# Tuning an antibody Fv against Thiomicrospira succinate dehydrogenase assembly factor 2

Target sequence: MKNHQAWLNPIRIAARRGNLEAELLLDAYIDKVLSQQNNPELISQFTQLLEQDDQTLFDWLMHPDSSPPRFQSLITDIRKTYLTPS

Starting Fv: VH: QVQLVQSGAEVKKPGSSVKVSCKASGGSFSDSNISWVRQAPGQGLEWMGGIMLILDKTNYAQKFQGRVTITADESTSTAYMELSSLRSEDTAVYYCARASAKFNGKALDVWGKGTTVTVSS VL: QSVLTQPPSVSAAPGQKVTISCSGSSSNIGRDYVSWYQQLPGTAPKLLIYDNKPASSGIPDRFSGSKSGTSATLGITGLQTGDEADYYCGTVDRRTRSLMVFGGGTKLTVL

In silico complex, binder last:
């Protein structure tokens, strides 16, 4: 499946992390969700999530209850996208 | 200080299954990634699959998809690898190995001593 | 494709320098850190190098790594007979979503 669109390149770059688990979660969401729709509110929320430093983002992705309420639904969806068999 | 202690050698007949255990001691288990790597006699290292314990997520090499099952029991700090429908080419040493957060989960920094599995009629 | 390519063998004299190459692709070496493993005869592999540097303080700094594009290199200076081993490169492969792939291994002989 080719879901590489040029407008996603800045987001893919911003989603790169040192930690494998965080990268796998973020990459799956970009590839399976963001690339398949054009919802500017979702893109904006995802971009705001990526503004967090690496350790904070890792902690929230691994432990969703530790994240601010405004991100908890997004983080849950990011995790579900990767963890759900497809 | 972390050690991975594997179960003992196995001799199996073609068509059967083998389940190898890997007990971790001396460190945190639940935030580790455990991989299974095999090495046939005179051959190189072959990654079979692994489990990311913090996510409770397994990943398998395409070659082994459908024949390998990787599980873990956090209460005993033990990971398992089961390989089914054994053939003679499955004769190998099977290693478990840990990828820790120190190496971003991307390098295998602790290895078990290996479990020899021999498949013969 | 997802296979990392290494020379099957290399050799050099004691005290000399040797390099071991590892060739991959944009889905593995081109985007992820490279690890190197030493396997002495009859033993389990040992992590030697991660992200081009010795993985622990017990590993001599005469072992080093480098990476350019989709290729990586293990360098060993001041060769000793105890360095005779098989050496494997490893990395994540994003195309196949493999959490680790290895090169075919390189046998180092110290003459």
């Amino acid at each position: 499946m080719k879901n590489h669109q040029a407008w996603l390149n800045p987001i893919r770059i911003a989603a790169r992390r040192g930690n494998l688990e965080a990268e796998l979660l973020l990459d799956a969401y970009i590839d399976k969700v963001l690339s398949q729709q054009n919802n500017p509110e979702l893109i904006s929320q995802f971009t705001q999530l990526l503004e967090q430093d690496d350790q904070t983002l890792f902690d929230w992705l691994m432990h969703p209850d530790s994240s601010p309420p405004r991100f908890q639904s997004l983080i849950t969806d990011i995790r579900k996208t990767y963890l759900t068999p497809s | 200080q972390v050690q991975l202690v594997q179960s003992g050698a196995e001799v199996k007949k073609p068509g059967s299954s083998v389940k190898v255990s890997c007990k971790a001691s001396g460190g945190s288990f639940s935030d580790s990634n455990i991989s299974w790597v095999r090495q046939a006699p005179g051959q190189g290292l072959e990654w079979m699959g692994g489990i990311m314990l913090i996510l409770d997520k397994t990943n398998y090499a395409q070659k082994f998809q459908g024949r390998v099952t990787i599980t873990a029991d956090e209460s005993t700090s033990t990971a398992y690898m089961e390989l089914s429908s054994l053939r003679s080419e499955d004769t190998a040493v099977y290693y478990c190995a840990r990828a820790s957060a120190k190496f971003n989960g991307k390098a295998l920094d602790v290895w078990g001593k290996g479990t020899t599995v021999t498949v013969s009629s | 494709q997802s296979v990392l390519t290494q020379p099957p063998s290399v050799s050099a004299a004691p005290g000399q320098k040797v390099t071991i190459s590892c060739s991959g692709s944009s889905s593995n070496i081109g985007r992820d850190y490279v690890s190197w493993y030493q396997q002495l005869p009859g033993t389990a592999p040992k992590l030697l190098i991660y992200d081009n540097k010795p993985a622990s303080s017990g590993i001599p700094d005469r072992f080093s790594g480098s990476k350019s594009g989709t290729s990586a290199t293990l360098g060993i200076t001041g060769l000793q007979t105890g360095d005779e081993a098989d050496y494997y490169c490893g990395t994540v492969d994003r195309r196949t979503r493999s959490l680790m792939v290895f090169g075919g291994g390189t046998k180092l002989t110290v003459l």

The target is succinate dehydrogenase assembly factor 2 from Thiomicrospira. The site centres on a loop, Arg16 to Asn19, and the helix after it, which mixes hydrophobic Leu20, Leu24 and Leu25 with acidic Glu21, Glu23 and Asp27. Helical stretches around Met62 and Tyr82 complete the surface.

Nothing here was measured: the structures and the effects on binding are all computed predictions. Binder residues carry HC or LC for heavy or light chain, and residues without a prefix belong to the target. Numbering runs sequentially along each chain.

## The rim around target Leu20 and Glu21

The first design is LC p.Leu99Phe, in CDR-L3, where the leucine rests against target Leu20. Set against the starting Fv, its predicted binding is inferior. The phenylalanine keeps Leu20 and reaches Leu24, while HC Met52 picks up Glu21 and LC Arg97 forms a salt bridge with Asp31. These added contacts don't explain the loss, though the ring may fit less comfortably than leucine.

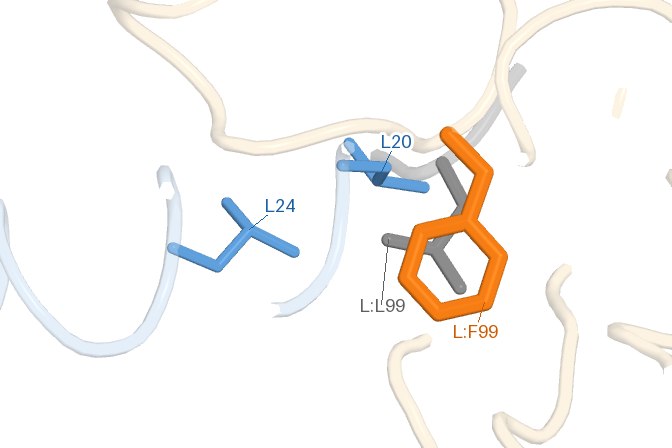
LC p.Leu99Phe with target Leu20 and Leu24, showing the old side chain in gray, the new one in orange and target residues in blue. The close-ups each come from a single predicted structure, whose polar contacts are dashed; the description keeps to bonds found in a majority of the models.

HC p.Asn33Leu replaces a CDR-H1 asparagine that hydrogen bonds to target Glu21. Swapped into the starting Fv, it impairs modelled binding. The leucine only grazes Leu20, and HC Met52 gains contact with Glu21. The likely cost is that a carboxylate loses a hydrogen bond donor and gets a greasy neighbour instead.

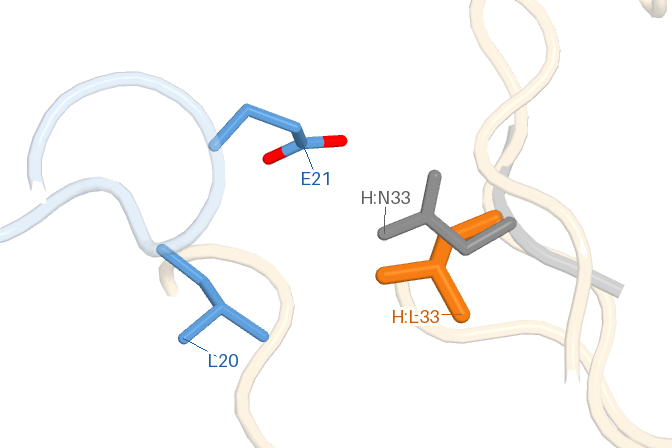
HC p.Asn33Leu with target Leu20 and Glu21.

## The target's Gly18 loop and Tyr82 flank

Next comes HC p.Asn59Thr/p.Lys106Tyr together with LC p.Asp32Asn. HC Asn59 brushes target Tyr82, and LC Asp32 sits near the like-charged Glu23. HC Lys106, in CDR-H3, hydrogen bonds to the Gly18 backbone, lies against Leu20 and forms a salt bridge with Glu23. The combination makes predicted binding far weaker. The Fv can no longer be placed reliably on the target, and this design alone can't tell us which substitution is responsible.

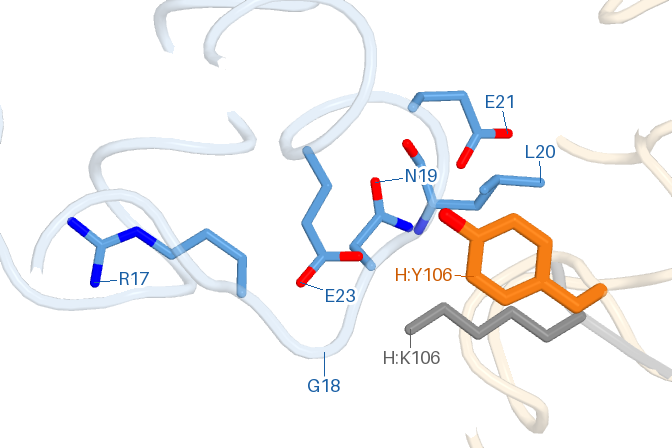
HC p.Lys106Tyr laid onto the earlier design's pose, with target Arg17 through Glu21 and Glu23.

HC p.Lys106Tyr on its own isolates the residue touching Gly18, Leu20 and Glu23. Compared with the best design so far, still the starting Fv, its computed binding is far inferior. Again no dependable pose emerges, so this substitution is enough to produce a loss like the previous one. Tyrosine offers bulk and a hydroxyl, but no positive charge for Glu23.

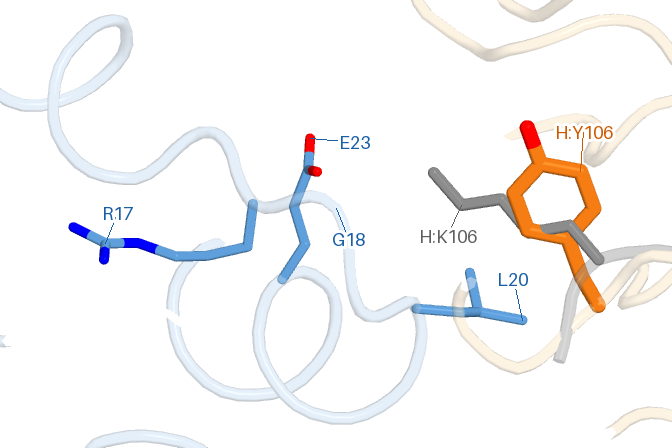
HC p.Lys106Tyr with target Arg17, Gly18, Leu20 and Glu23.

HC p.Lys106Asn puts a small amide in place of the same lysine. This change severely impairs predicted binding and leaves the docking uncertain. Asparagine can donate hydrogen bonds, but it is neutral and probably too short to span the lysine's partners.

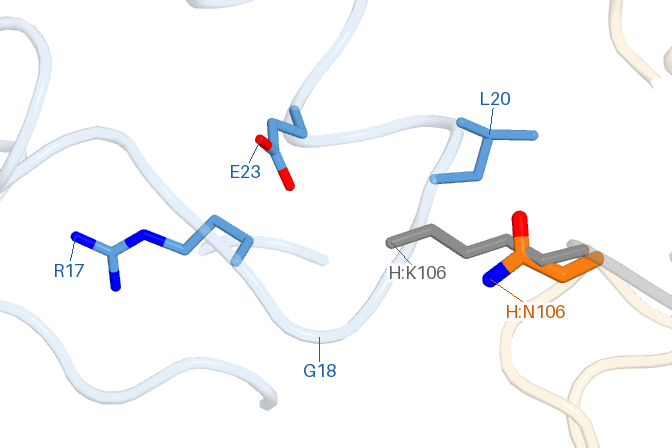
HC p.Lys106Asn with target Arg17, Gly18, Leu20 and Glu23.

In CDR-H2, HC p.Lys57Arg alters a lysine that leans on target Tyr82 and Leu83. It makes modelled binding weaker. Arginine keeps both contacts and even adds a hydrogen bond to the Tyr82 backbone, so the contacts offer no clear reason for the drop.

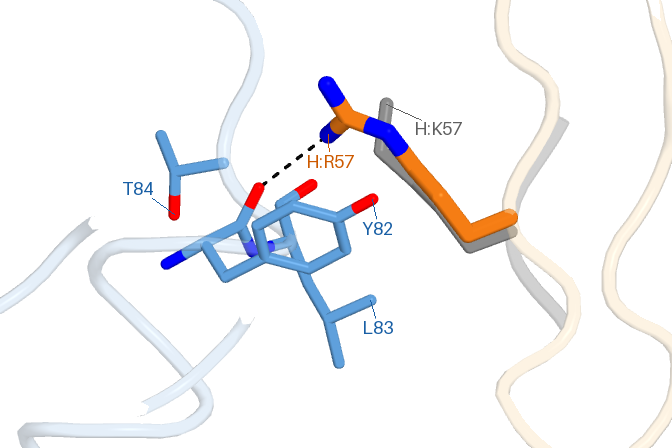
HC p.Lys57Arg with target Tyr82, Leu83 and Thr84.

HC p.Lys57His/p.Gly105Asp/p.Lys106Leu changes both of those lysines, plus a glycine that skims target Leu20. Against the best design so far, its predicted binding is far inferior, with no trustworthy pose to inspect. Removing two positive charges and adding a negative one plausibly suits this acidic helix poorly, but the individual effects can't be separated.

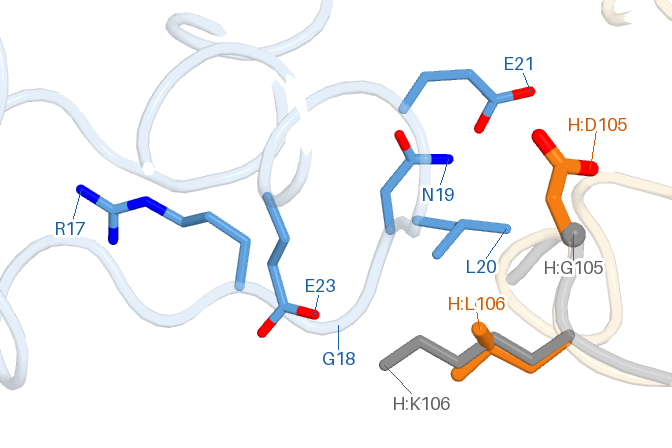
HC p.Gly105Asp/p.Lys106Leu laid onto the earlier design's pose, with target Arg17 through Glu21 and Glu23.

HC p.Ile54Tyr/p.Asn59Leu/p.Lys106Val replaces the isoleucine on target Met62, the asparagine near Tyr82 and the lysine linking Gly18 to Glu23. Swapped in together, these sharply impair computed binding, and the complex has no well-defined arrangement. Losing HC Lys106 is the obvious suspect given the single substitutions, although the other two may contribute.

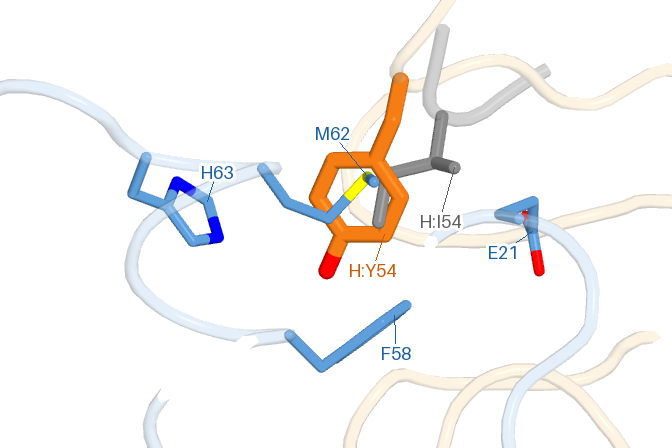
HC p.Ile54Tyr with target Glu21, Phe58, Met62 and His63.

## CDR-L2 and the partners of the acidic helix

LC p.Ser56Asp changes a CDR-L2 serine that has no lasting contact with the target. It makes predicted binding stronger. The aspartate has no lasting contact either, so direct interactions don't explain the gain. It is carried forward, and this variant becomes the best design so far.

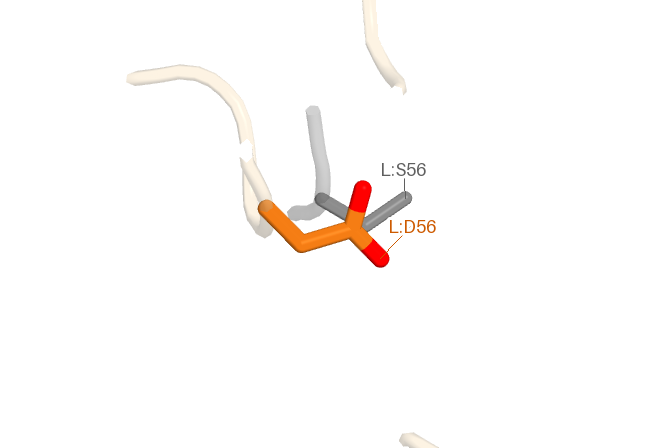
LC p.Ser56Asp, with no target residue close enough to draw.

On that background, HC p.Asn33Asp turns the amide that hydrogen bonds to target Glu21 into an acid. Set against the best design so far, its modelled binding is far inferior, and no reliable pose is found. The shape hardly changes, which points to chemistry: a donor is lost and a negative charge would face Glu21.

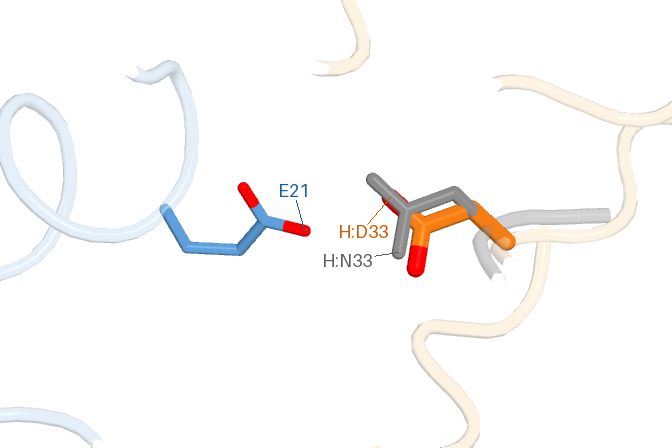
HC p.Asn33Asp laid onto the earlier design's pose, with target Glu21.

HC p.Lys106Ile returns to the lysine contacting Gly18, Leu20 and Glu23. Introduced into the best design so far, it greatly impairs predicted binding, leaving the Fv without a settled position. Isoleucine could in principle cover Leu20, but its side chain can serve neither polar partner.

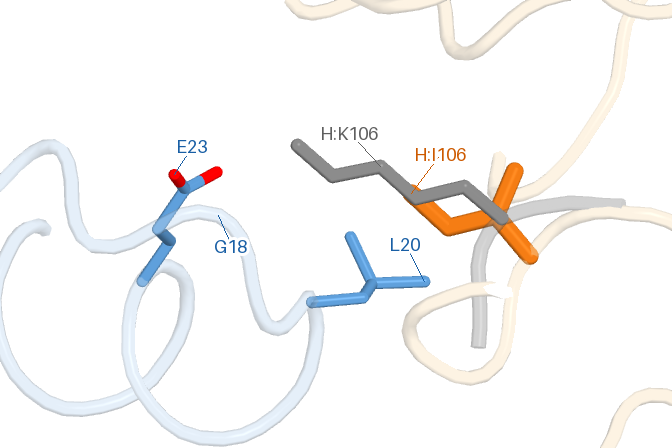
HC p.Lys106Ile laid onto the earlier design's pose, with target Gly18, Leu20 and Glu23.

HC p.Asn33Phe puts an aromatic ring in place of the donor to target Glu21. It makes computed binding far weaker. The ring settles against Leu20, HC Met52 gains Glu21 and LC Leu99 gains Leu24, while HC Ile54 loses a contact it has with Glu21 in the best design so far. Leucine, aspartate and phenylalanine all give up the same hydrogen bond, the simplest explanation for their shared losses.

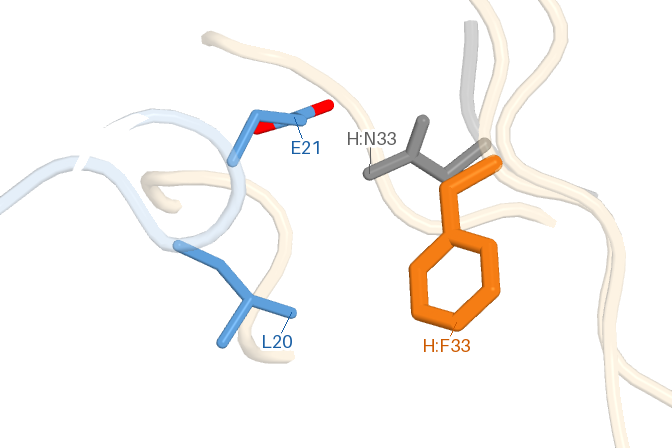
HC p.Asn33Phe with target Leu20 and Glu21.

HC p.Lys106Thr offers a short, hydroxyl-bearing side chain where lysine reaches Gly18, Leu20 and Glu23. Beside the best design so far, its predicted binding is far inferior, and its placement is unresolved. Aromatic, amide, aliphatic and hydroxyl replacements now agree, suggesting that the position needs length and positive charge together.

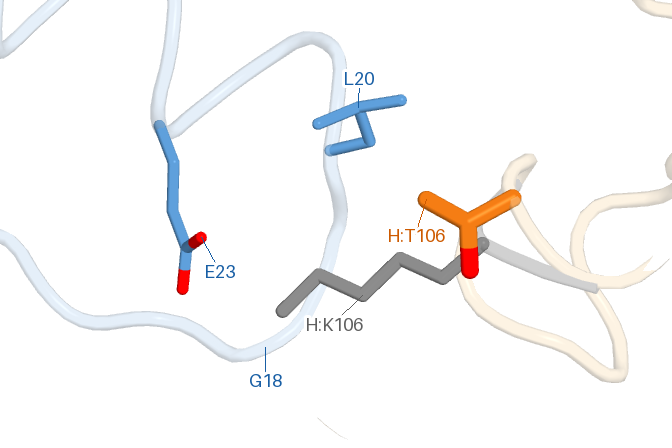
HC p.Lys106Thr laid onto the earlier design's pose, with target Gly18, Leu20 and Glu23.

HC p.Asn33Asp/p.Lys57Gly with LC p.Asp56Asn changes the Glu21 donor, the lysine on Tyr82 and Leu83, and the noncontacting CDR-L2 aspartate. Swapped in, the set impairs modelled binding. HC Asp33 sits close to the like-charged Glu21, and HC Gly57 scarcely reaches Leu83. HC Ile54 and HC Leu55 both lose Glu21, while HC Met52 gains it. Repulsion and lost packing are plausible causes, though the contacts don't show why the drop is milder than with HC p.Asn33Asp alone.

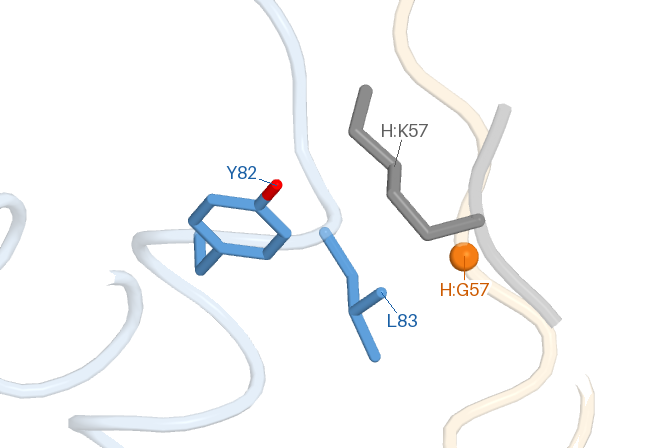
HC p.Lys57Gly with target Tyr82 and Leu83.

HC p.Ala101Arg lengthens a CDR-H3 alanine that makes no consistent target contact. It makes predicted binding stronger. The arginine forms a salt bridge with Glu21 and lies against Phe58, and HC Ile54 now touches Phe58 too. Arginine probably suits this spot because it can pair with an acid and cover a neighbouring ring, all without giving up an existing contact. It joins LC Asp56 in the best design so far.

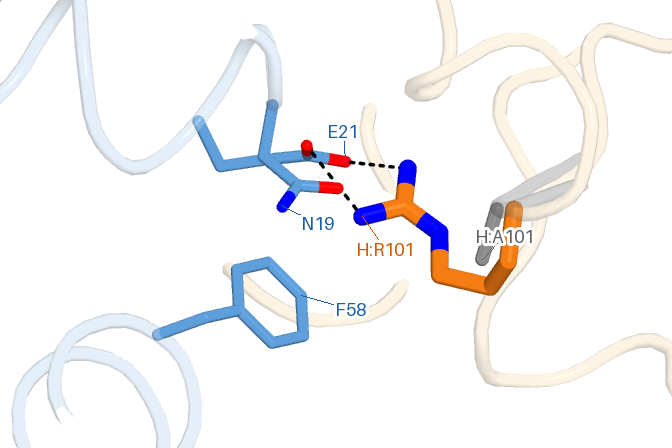
HC p.Ala101Arg with target Asn19, Glu21 and Phe58.

## The target's Asp27 edge and Met62 patch

LC p.Arg94His replaces a CDR-L3 arginine that lies along target Glu23 and forms salt bridges with both Glu23 and Asp27. Set against the best design so far, its computed binding is about the same, and it is not kept. Histidine still touches Glu23 but loses both bridges. They apparently add little, perhaps because HC Lys106 and LC Arg31 already pair with those acids.

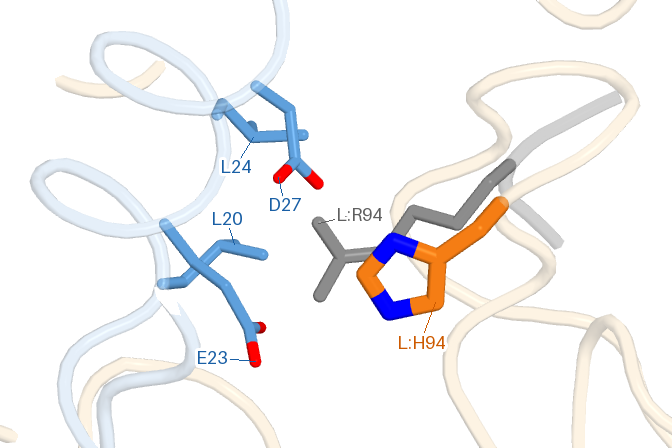
LC p.Arg94His with target Leu20, Glu23, Leu24 and Asp27.

HC p.Ile54Met comes with LC p.Arg94Gly/p.Ser98Pro. HC Ile54 touches target Glu21, Phe58 and Met62, LC Arg94 bridges to Glu23 and Asp27, and LC Ser98 has no persistent contact. Swapped in together, they boost predicted binding, and all three are carried forward.

HC Met54 keeps Phe58 and Met62 but leaves Glu21, LC Gly94 only brushes Leu24, and LC Pro98 stays out of regular contact. Around them, HC Met52 gains Leu20, HC Asn59 hydrogen bonds to Tyr82, and LC Leu99 shifts from Leu20 to Leu24. Flexible methionine may fit the hydrophobic patch better, or glycine and proline may reshape CDR-L3, but no single substitution can be credited.

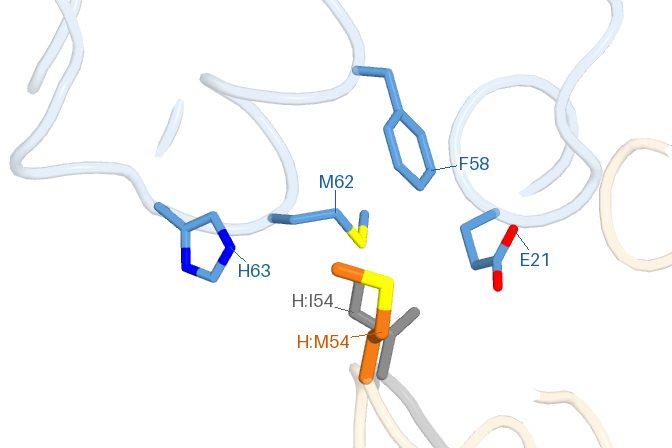
HC p.Ile54Met with target Glu21, Phe58, Met62 and His63.

LC p.Arg31Lys alters a CDR-L1 arginine that pairs with target Asp27 and sits near the like-charged Arg16. It makes modelled binding essentially no different, so the arginine stays. Lysine bridges to both Glu23 and Asp27 and avoids Arg16, which looks tidier, but either positive residue seems to serve.

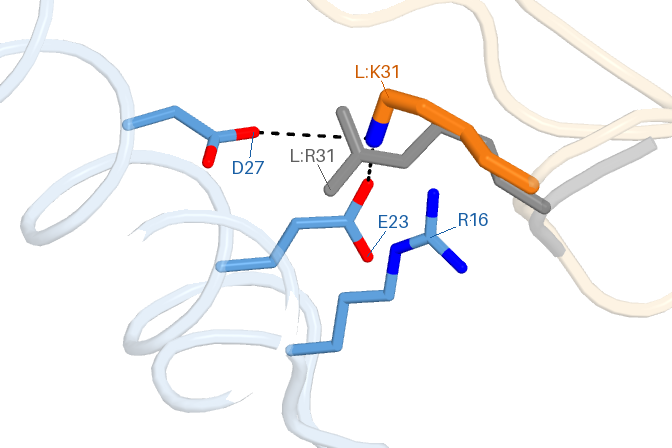
LC p.Arg31Lys with target Arg16, Glu23 and Asp27.

## The whole interface

The best design overall carries HC p.Ile54Met/p.Ala101Arg and LC p.Ser56Asp/p.Arg94Gly/p.Ser98Pro. It is predicted to bind far better than the starting Fv, with a confidently modelled interface.

Final Fv: VH: QVQLVQSGAEVKKPGSSVKVSCKASGGSFSDSNISWVRQAPGQGLEWMGGIMLMLDKTNYAQKFQGRVTITADESTSTAYMELSSLRSEDTAVYYCARASRKFNGKALDVWGKGTTVTVSS VL: QSVLTQPPSVSAAPGQKVTISCSGSSSNIGRDYVSWYQQLPGTAPKLLIYDNKPADSGIPDRFSGSKSGTSATLGITGLQTGDEADYYCGTVDGRTRPLMVFGGGTKLTVL

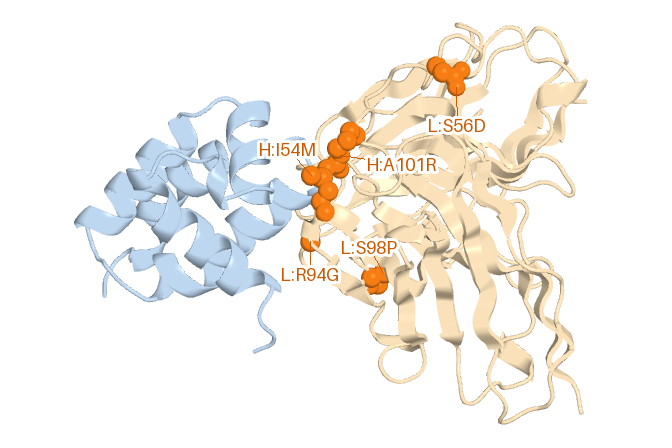
The whole final complex, with the target in pale blue, the binder in pale orange and side chains that differ from the start as orange spheres.

The predictions favor a binder that meets the target's acids with precisely placed partners. The clearest is HC Lys106, whose long, positive side chain ties together Gly18, Leu20 and Glu23. Target Glu21 is best served by a small neutral donor, HC Asn33, plus HC Arg101, which also covers Phe58. HC Asn104 adds a backbone hydrogen bond to Leu20, though that position was never varied.

Around this core, the favored design uses flexible or aliphatic hydrophobic residues: HC Met52 on Leu20, Leu24 and Tyr82, HC Met54 on Phe58 and Met62, HC Leu55 on Leu25 and Met62, and LC Leu99 on Leu24. HC Lys57 and HC Asn59 hold the Tyr82 flank. The light chain's charged edge is more forgiving, since LC position 31 accepts arginine or lysine and LC position 94 can do without its salt bridges.

The predictions argue against neutral replacements for HC Lys106, acidic or hydrophobic residues at HC position 33, arginine at HC position 57 and phenylalanine at LC position 99. The last two add contacts yet lower predicted binding, so a busier interface is not enough reason to keep a substitution.